# Antibody variants against a Parcubacteria mRNA interferase

The target was an mRNA interferase from the Parcubacteria group.

Target sequence: MRTSRIPSRGDIVRVTFHPTRGHEQTGMRPAVVVSHKEFNEKCGLAIVVPITSKIKGYSNEVTIASKHVRGVALTAHVRSIDWKDRQVVFVGECPLPALRSIQEMLVSYIESEV

Starting antibody Fv, with VH and VL each numbered sequentially: VH: DVQLQESGPSLVKPSQTLSLTCSVTGDSIAGGYWSWIRKFPGNRLEYMGYVIIDDNTFYNPSLKSRISITRDTSKNQYYLDLNSVTTEDTATYYCANLQPGYWGQGTLVTVSA VL: DIVLTQSPATLSVTPGNSVSLSCRASQSVSVFLHWYQQKSHESPRLLIKYIRRLQSGIPSRFRGRGRGTRFRLSINSVETEDFGMYFCQQHDGNSITFGGGTKLEIK

A model of the two together, with the target as the first chain:
Amino acid sequence: MRTSRIPSRGDIVRVTFHPTRGHEQTGMRPAVVVSHKEFNEKCGLAIVVPITSKIKGYSNEVTIASKHVRGVALTAHVRSIDWKDRQVVFVGECPLPALRSIQEMLVSYIESEV
Amino acid sequence: DVQLQESGPSLVKPSQTLSLTCSVTGDSIAGGYWSWIRKFPGNRLEYMGYVIIDDNTFYNPSLKSRISITRDTSKNQYYLDLNSVTTEDTATYYCANLQPGYWGQGTLVTVSA
Amino acid sequence: DIVLTQSPATLSVTPGNSVSLSCRASQSVSVFLHWYQQKSHESPRLLIKYIRRLQSGIPSRFRGRGRGTRFRLSINSVETEDFGMYFCQQHDGNSITFGGGTKLEIK
Repeated sequence: MRTSRIPSRGDIVRVTFHPTRGHEQTGMRPAVVVSHKEFNEKCGLAIVVPITSKIKGYSNEVTIASKHVRGVALTAHVRSIDWKDRQVVFVGECPLPALRSIQEMLVSYIESEV
Repeated sequence: DVQLQESGPSLVKPSQTLSLTCSVTGDSIAGGYWSWIRKFPGNRLEYMGYVIIDDNTFYNPSLKSRISITRDTSKNQYYLDLNSVTTEDTATYYCANLQPGYWGQGTLVTVSA
Repeated sequence: DIVLTQSPATLSVTPGNSVSLSCRASQSVSVFLHWYQQKSHESPRLLIKYIRRLQSGIPSRFRGRGRGTRFRLSINSVETEDFGMYFCQQHDGNSITFGGGTKLEIK
């Protein structure tokens, strides 16, 4: 088999989310990859933040306006996906200011004062 | 480097519409939160509202009957219209992107007869 | 609306001494509490995002702390360039408000 692209930090991908075994998701959903390529390659995982077109203007949203994807990254909905077992399609790169904002928010959610 | 520059009249008469332009360089306004904020005499800051992608707007409830924030991505500009001004609207008006925290230099607008 | 109350309104300090500025929110603002400095005839400058995240180019003598409804900005060993107005700002949900400010002035 030929080598597939390893999801890399800053990639915008489309990925099929399968909420249950009995549900066949018909559409791929956009997401921003926030974990480093080396982690993703070694673990077979990627940490991603989903993108939605349903914009509420909330502080935990980061606007994404790129050639291929328009919407908001939902930083509170960060999740791990198994990219080897899912269909993951590279779409483009996240704008750097948006990627920095996503990272800052994710760190702020888990960073300790100590 | 990102720069924001306010332009518009420095004097507006009561009951008129205050119209300001923010010109942005060094970043695209297609994404992000593009805001208007004003500073009253006495150093009180008031957040007025913002516009984001697809022209979604979110306004301070105290202003929502009189405020309109719009944008023109082809000119990389966004705009403030504040209707029916009174002398209480005299302030320094800033355009700003609060994520990540860029501000224009501010423009003083005086509302007087 | 979320009200941010800053105290004291004015803080007089001799350069070299340390200060702590208070910001209290009327309800929790989660992590979305930020600090700005505004010197005379200048635009506000972002110092700290998300309670404690020091922004690029801001001296390490500035430190943010707090959680929930109570937040502080500390300046260790105040320098003459630090005098001016300091504002806290929250963005919880789609609500954005500023505190009334603290004026830091030379004693």

All structures and binding effects described here were predicted by computation, with no experimental measurements.

## VH I to L at position 53, VL R to F at position 52

This variant ranked about level with the starting design, which remained the baseline. VH I53, in CDR-H2, had packed against target I55, T63, A65 and R70, while L53 lay against target I55, R70 and G71. In CDR-L2, VL F52 gave up the arginine's salt bridge to target E113 but rested against target E111 and E113. New packing may have offset the lost contacts.

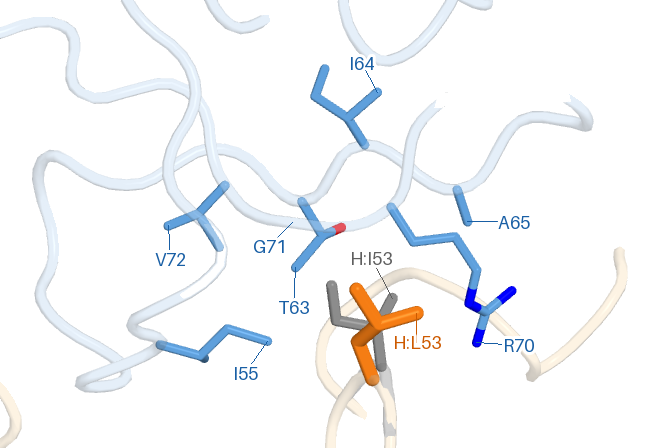
VH I to L at position 53 near target I55, T63, A65, R70 and G71, with the old side chain gray, the new one orange and target residues blue. Here and below, any dashes link polar atoms that lie close in one sampled model; a bond that most other predictions lack is treated as absent in the text.

## VH G to K at position 31, VL G to S at position 93

Together these mutations were predicted to diminish binding, and neither was kept. VH G31, in CDR-H1, had only grazed target T63 and A65, whereas K31 packed against A65. VL S93, in CDR-L3, preserved the glycine's backbone hydrogen bonds with target S59. Elsewhere, VH Y33 lost its hydrogen bond to the backbone of target Y58, and VL F32 lost contact with target N60. Replacing flexible glycines may have shifted the loops.

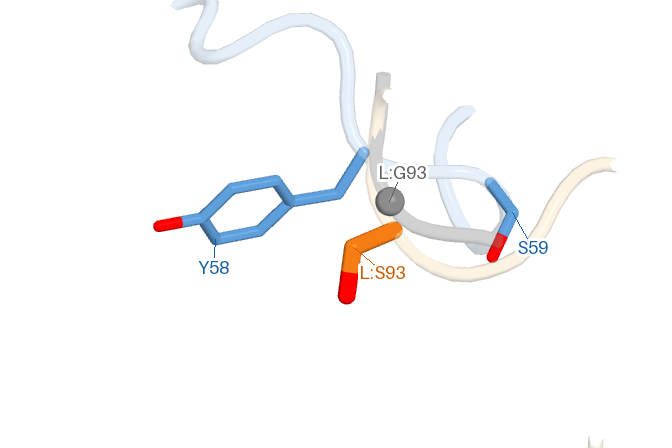
VL G to S at position 93, beside target Y58 and S59.

## VL R to Y at position 53, VL N to I at position 94

The variant ranked worse and was set aside. VL R53, in CDR-L2, had packed against target E104, which the tyrosine hardly reached. VL I94, in CDR-L3, kept the asparagine's contact with target Y58 and added target G57. The backbone of VL G66 gained a hydrogen bond to target E113, while VL R52 stopped packing against that residue. Removing a positive charge near target glutamates was one possible cost.

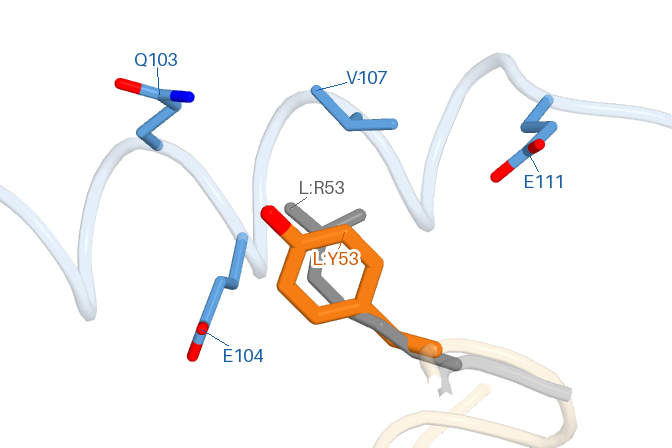
VL R to Y at position 53, with target Q103, E104, V107 and E111.

## VH A to L at position 30, VL N to V at position 94

Predicted binding was essentially unchanged, so the baseline stood. VH A30, in CDR-H1, had skimmed target A65, and the longer leucine made only glancing contact with target A65 and R70. VL V94 packed against target G57 and Y58, as isoleucine had. Extra hydrophobic surface at these sites seemed to offer little.

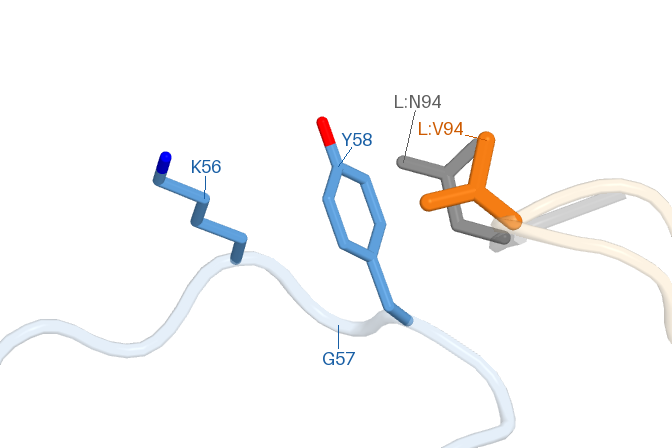
VL N to V at position 94, next to target K56, G57 and Y58.

## VL R to K at position 53

This mutation was neutral in the predictions and was not adopted. VL K53 lost the arginine's packing against target E104 and found no lasting partner, suggesting that this contact was dispensable. Lysine retained the positive charge, which might explain why it fared better than the tyrosine variant, although that variant carried another mutation too.

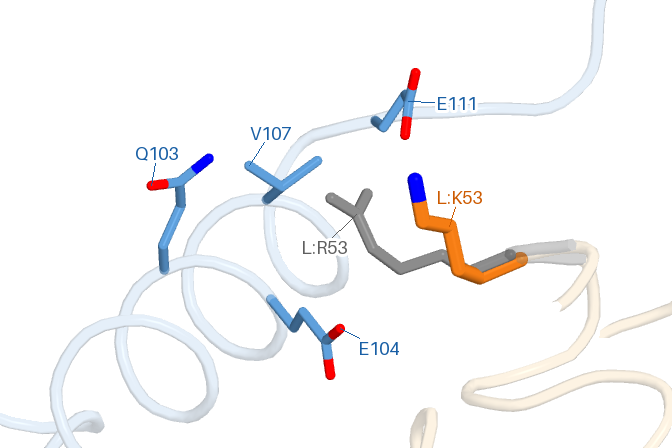
VL R to K at position 53, shown with target Q103, E104, V107 and E111.

## VH I to N at position 53, VL V to Y at position 31

A large predicted loss followed, and the starting design remained the baseline. VH N53 still packed against target I55 and T63, but traded contacts with target A65 and R70 for hydrogen bonds to the backbone of target I64 and G71. VL V31, in CDR-L1, had sat against target S108 and Y109, which the tyrosine only brushed. VH Y33 also lost its bond to target Y58. The new hydrogen bonds apparently could not make up for poorer packing.

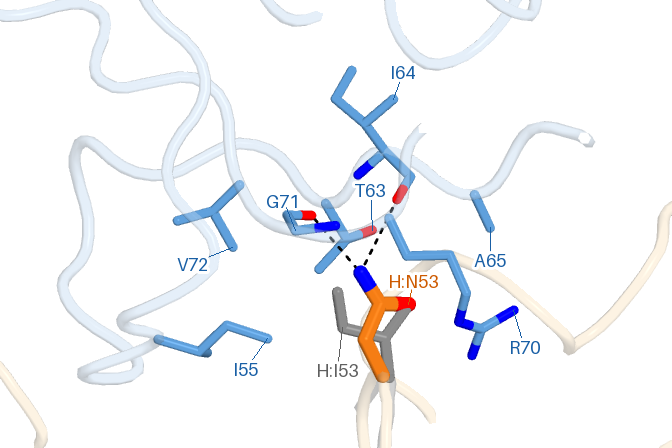
VH I to N at position 53, among target I55, T63, I64, A65, R70 and G71.

## VH I to M at position 53, VL Y to V at position 50

This pair ranked far worse and was dropped. The complex could not be modelled reliably, leaving the new contacts unknown. VL Y50, in CDR-L2, had covered E104, M105 and S108 on a target helix, a span that valine was probably too short to match. Flexible methionine might also have fitted less well where VH I53 had packed.

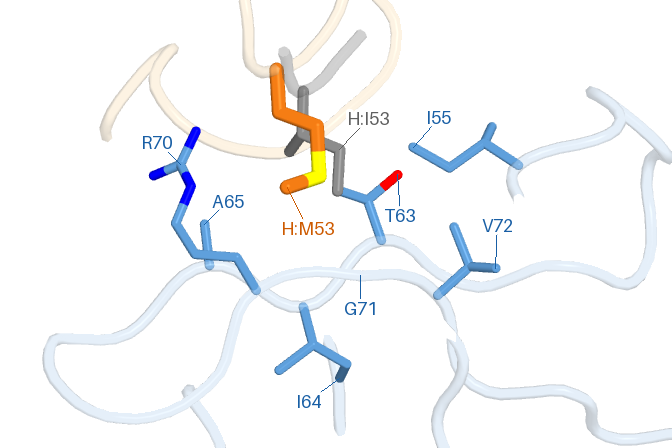
VH I to M at position 53, with target I55, T63, A65, R70 and G71.

## VH D to E at position 54, VH Q to R at position 99

These mutations were predicted to stabilize the complex, and the variant became the baseline. VH E54, in CDR-H2, maintained the aspartate's salt bridge with target R70. In CDR-H3, VH Q99 had only loosely approached target S59, E61 and M105, whereas R99 packed against S59 and hydrogen-bonded to the backbone of S59 and E61. VH N56 also gained contact with target I55, although VH Y33 lost its bond to target Y58 and VL R52 its packing against target E113. Arginine's reach and hydrogen-bond donors suit exposed backbone carbonyls, making it a plausible contributor, but neither mutation was tested alone.

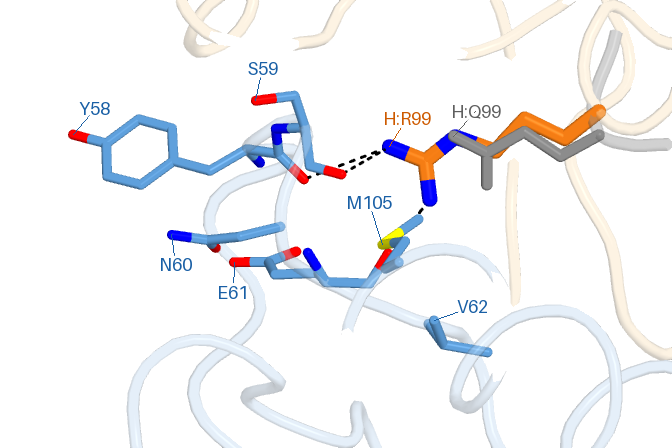
VH Q to R at position 99, beside target S59, N60, E61 and M105.

## VH Y to L at position 33, VL F to Y at position 32

The combination was predicted to diminish binding sharply and was discarded. No dependable binding arrangement emerged. VH Y33, in CDR-H1, had packed against target T63 and hydrogen-bonded to the backbone of target E61, a bond that a leucine side chain cannot make. VL F32, in CDR-L1, had nestled against target S59, N60 and Y109, where an added hydroxyl might have been hard to accommodate.

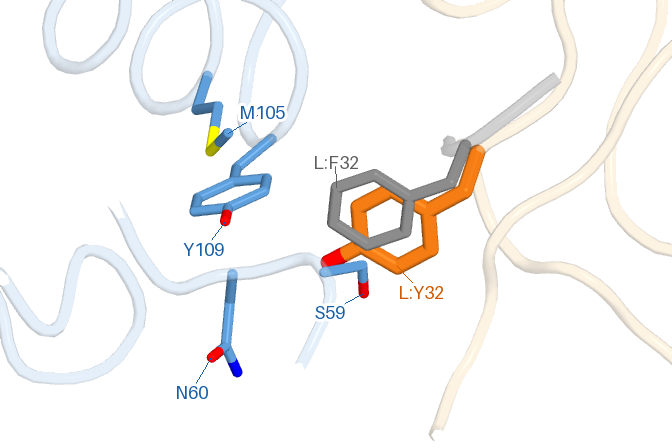
VL F to Y at position 32, with the variant overlaid on the earlier design's pose near target S59, N60, M105 and Y109.

## VH A to D at position 30, VH N to L at position 56

The result was a predicted gain, and both mutations joined the baseline. VH A30 had been at the fringe of target A65 and R70, while D30 packed against A65 and formed a salt bridge with R70. Leucine had not engaged this site firmly, so complementary charge seemed more useful than bulk. VH L56, in CDR-H2, kept the asparagine's contact with target I55 and offered it a hydrophobic partner. VL R53 additionally packed against target V107. Either mutation, or both, could have driven the gain.

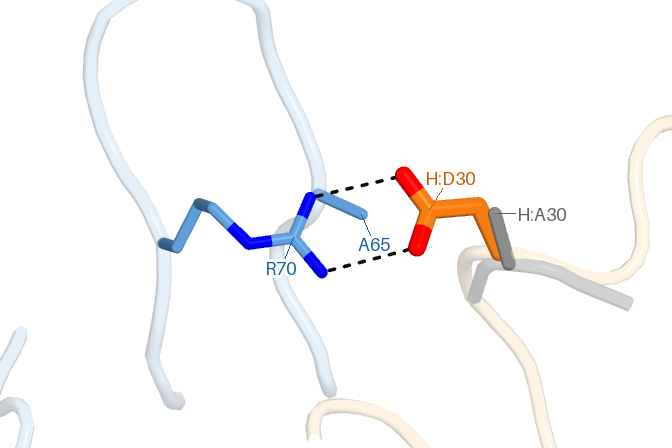
VH A to D at position 30, facing target A65 and R70.

## VL V to S at position 31, VL F to H at position 32

The variant ranked far below the baseline and was not retained. Its placement on the target was too uncertain to assign contacts. VL V31 and F32 had both packed against target Y109, with V31 also meeting target S108 and F32 target S59 and N60. Smaller, more polar side chains probably undermined this hydrophobic patch.

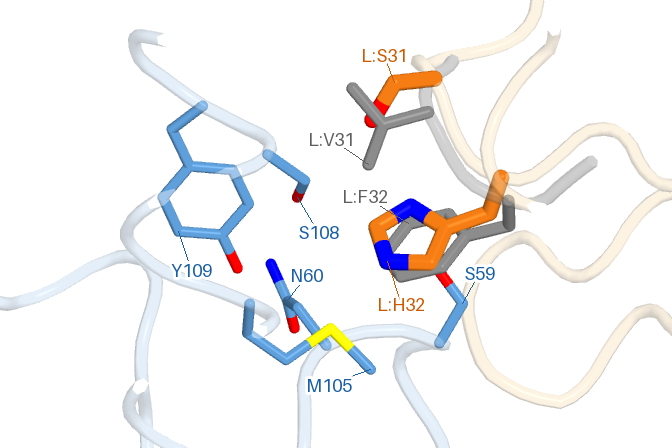
VL V to S at position 31 and F to H at position 32, with target S59, N60, M105, S108 and Y109.

## VH P to Q at position 100

This mutation was predicted to boost binding and was carried forward. VH P100, in CDR-H3, had made no consistent target contact, and Q100 only grazed target P97. VL R52, meanwhile, lost packing against target E111. These contacts did not explain the gain. Removing proline's backbone constraint may have let the loop settle more favorably.

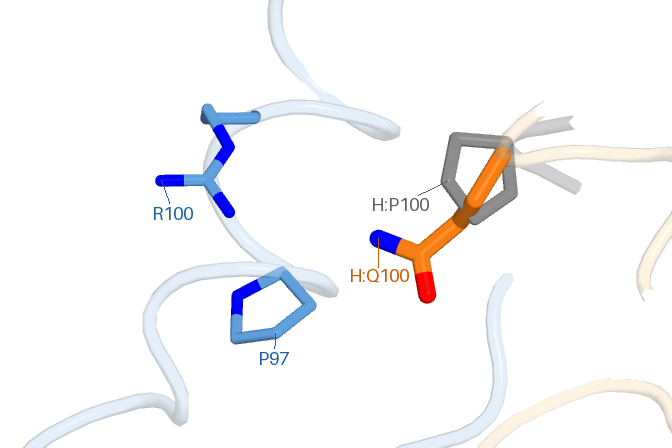
VH P to Q at position 100, near target P97 and R100.

## VH Y to L at position 33

On its own, this mutation was predicted to destabilize the complex greatly, so the tyrosine stayed. In this baseline, VH Y33 had packed against target T63 and hydrogen-bonded to the backbone of target E61 and T63. Leucine held no persistent contact, and VH I53 shifted from target I55 and G71 to A65. The tyrosine therefore appeared to be an anchor, and its removal could have accounted for the earlier loss alongside VL F to Y at position 32.

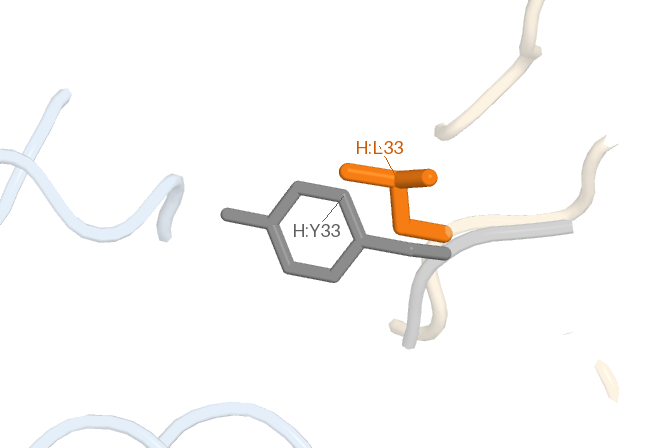
VH Y to L at position 33, with the old binder overlaid on the new pose and no target residue near enough to draw.

## VH E to W at position 54, VL K to H at position 49

Here the predicted loss was large, and the baseline was unchanged. The model gave no trustworthy docking position. VH E54 had formed a salt bridge with target R70, and the framework residue VL K49 another with target E104. Bulky, neutral tryptophan and mostly uncharged histidine would be unlikely to preserve those pairings, though their separate costs were unresolved.

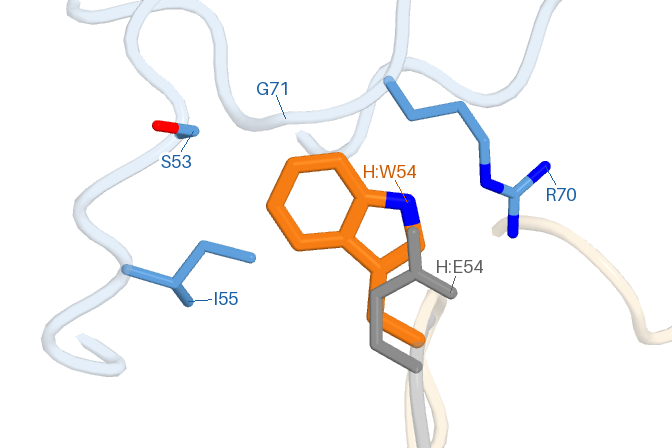
VH E to W at position 54, with the variant overlaid on the earlier design's pose near target S53, I55, R70 and G71.

## VL Y to M at position 50, VL H to M at position 91

This variant ranked about the same as the baseline and did not replace it. VL M50 covered target E104, M105 and S108 as tyrosine had, suggesting that reach mattered more than aromaticity. VL M91, in CDR-L3, still packed against target S59, but backbone hydrogen bonds to that serine were lost from VL positions 91 and 93. VL F32 gained contact with target M105, and VH I53 moved from target I55 and G71 to A65 and R70. The gains and losses may have balanced.

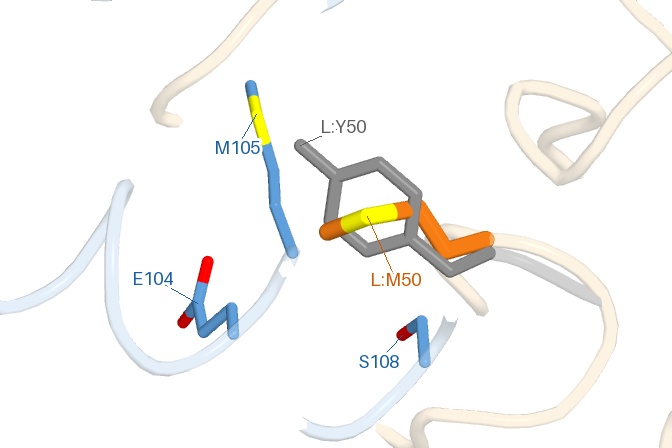
VL Y to M at position 50, against target E104, M105 and S108.

## The final design

The best design ranked far better than the start and had a confidently predicted interface. All its mutations were in VH: A to D at position 30, D to E at position 54, N to L at position 56, Q to R at position 99 and P to Q at position 100.

Final sequence: VH: DVQLQESGPSLVKPSQTLSLTCSVTGDSIDGGYWSWIRKFPGNRLEYMGYVIIEDLTFYNPSLKSRISITRDTSKNQYYLDLNSVTTEDTATYYCANLRQGYWGQGTLVTVSA VL: DIVLTQSPATLSVTPGNSVSLSCRASQSVSVFLHWYQQKSHESPRLLIKYIRRLQSGIPSRFRGRGRGTRFRLSINSVETEDFGMYFCQQHDGNSITFGGGTKLEIK

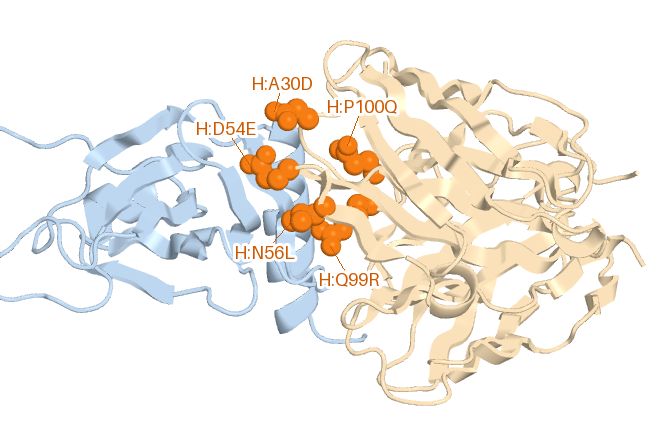
The whole final complex, with the target pale blue, the binder pale orange and side chains that differ from the start as orange spheres.

## What this target wants from a binder

Along the target's loop and strand from I55 to T63, the predictions favored a mix of backbone hydrogen bonding and hydrophobic packing. VH Y33 was the best-supported anchor, joined by hydrogen bonds from VH G32, Y50 and R99 and from VL H91 and G93. Hydrophobic VH I52, I53, L56 and F58 supplied the packing. At VH position 100, glutamine was preferred to proline despite little direct contact.

The favored designs also matched charges, placing acidic VH D30 and E54 against target R70 and basic VL K49 against target E104. Around target M105, S108 and Y109, they kept hydrophobic VL V31 and F32 and a long side chain at VL position 50, either tyrosine or methionine.

The predictions argued most directly against replacing VH Y33 with leucine. Evidence from paired mutations also discouraged making VL positions 31 and 32 polar, shortening VL Y50, removing the salt bridges to target R70 and E104 together, or replacing both VH G31 and VL G93.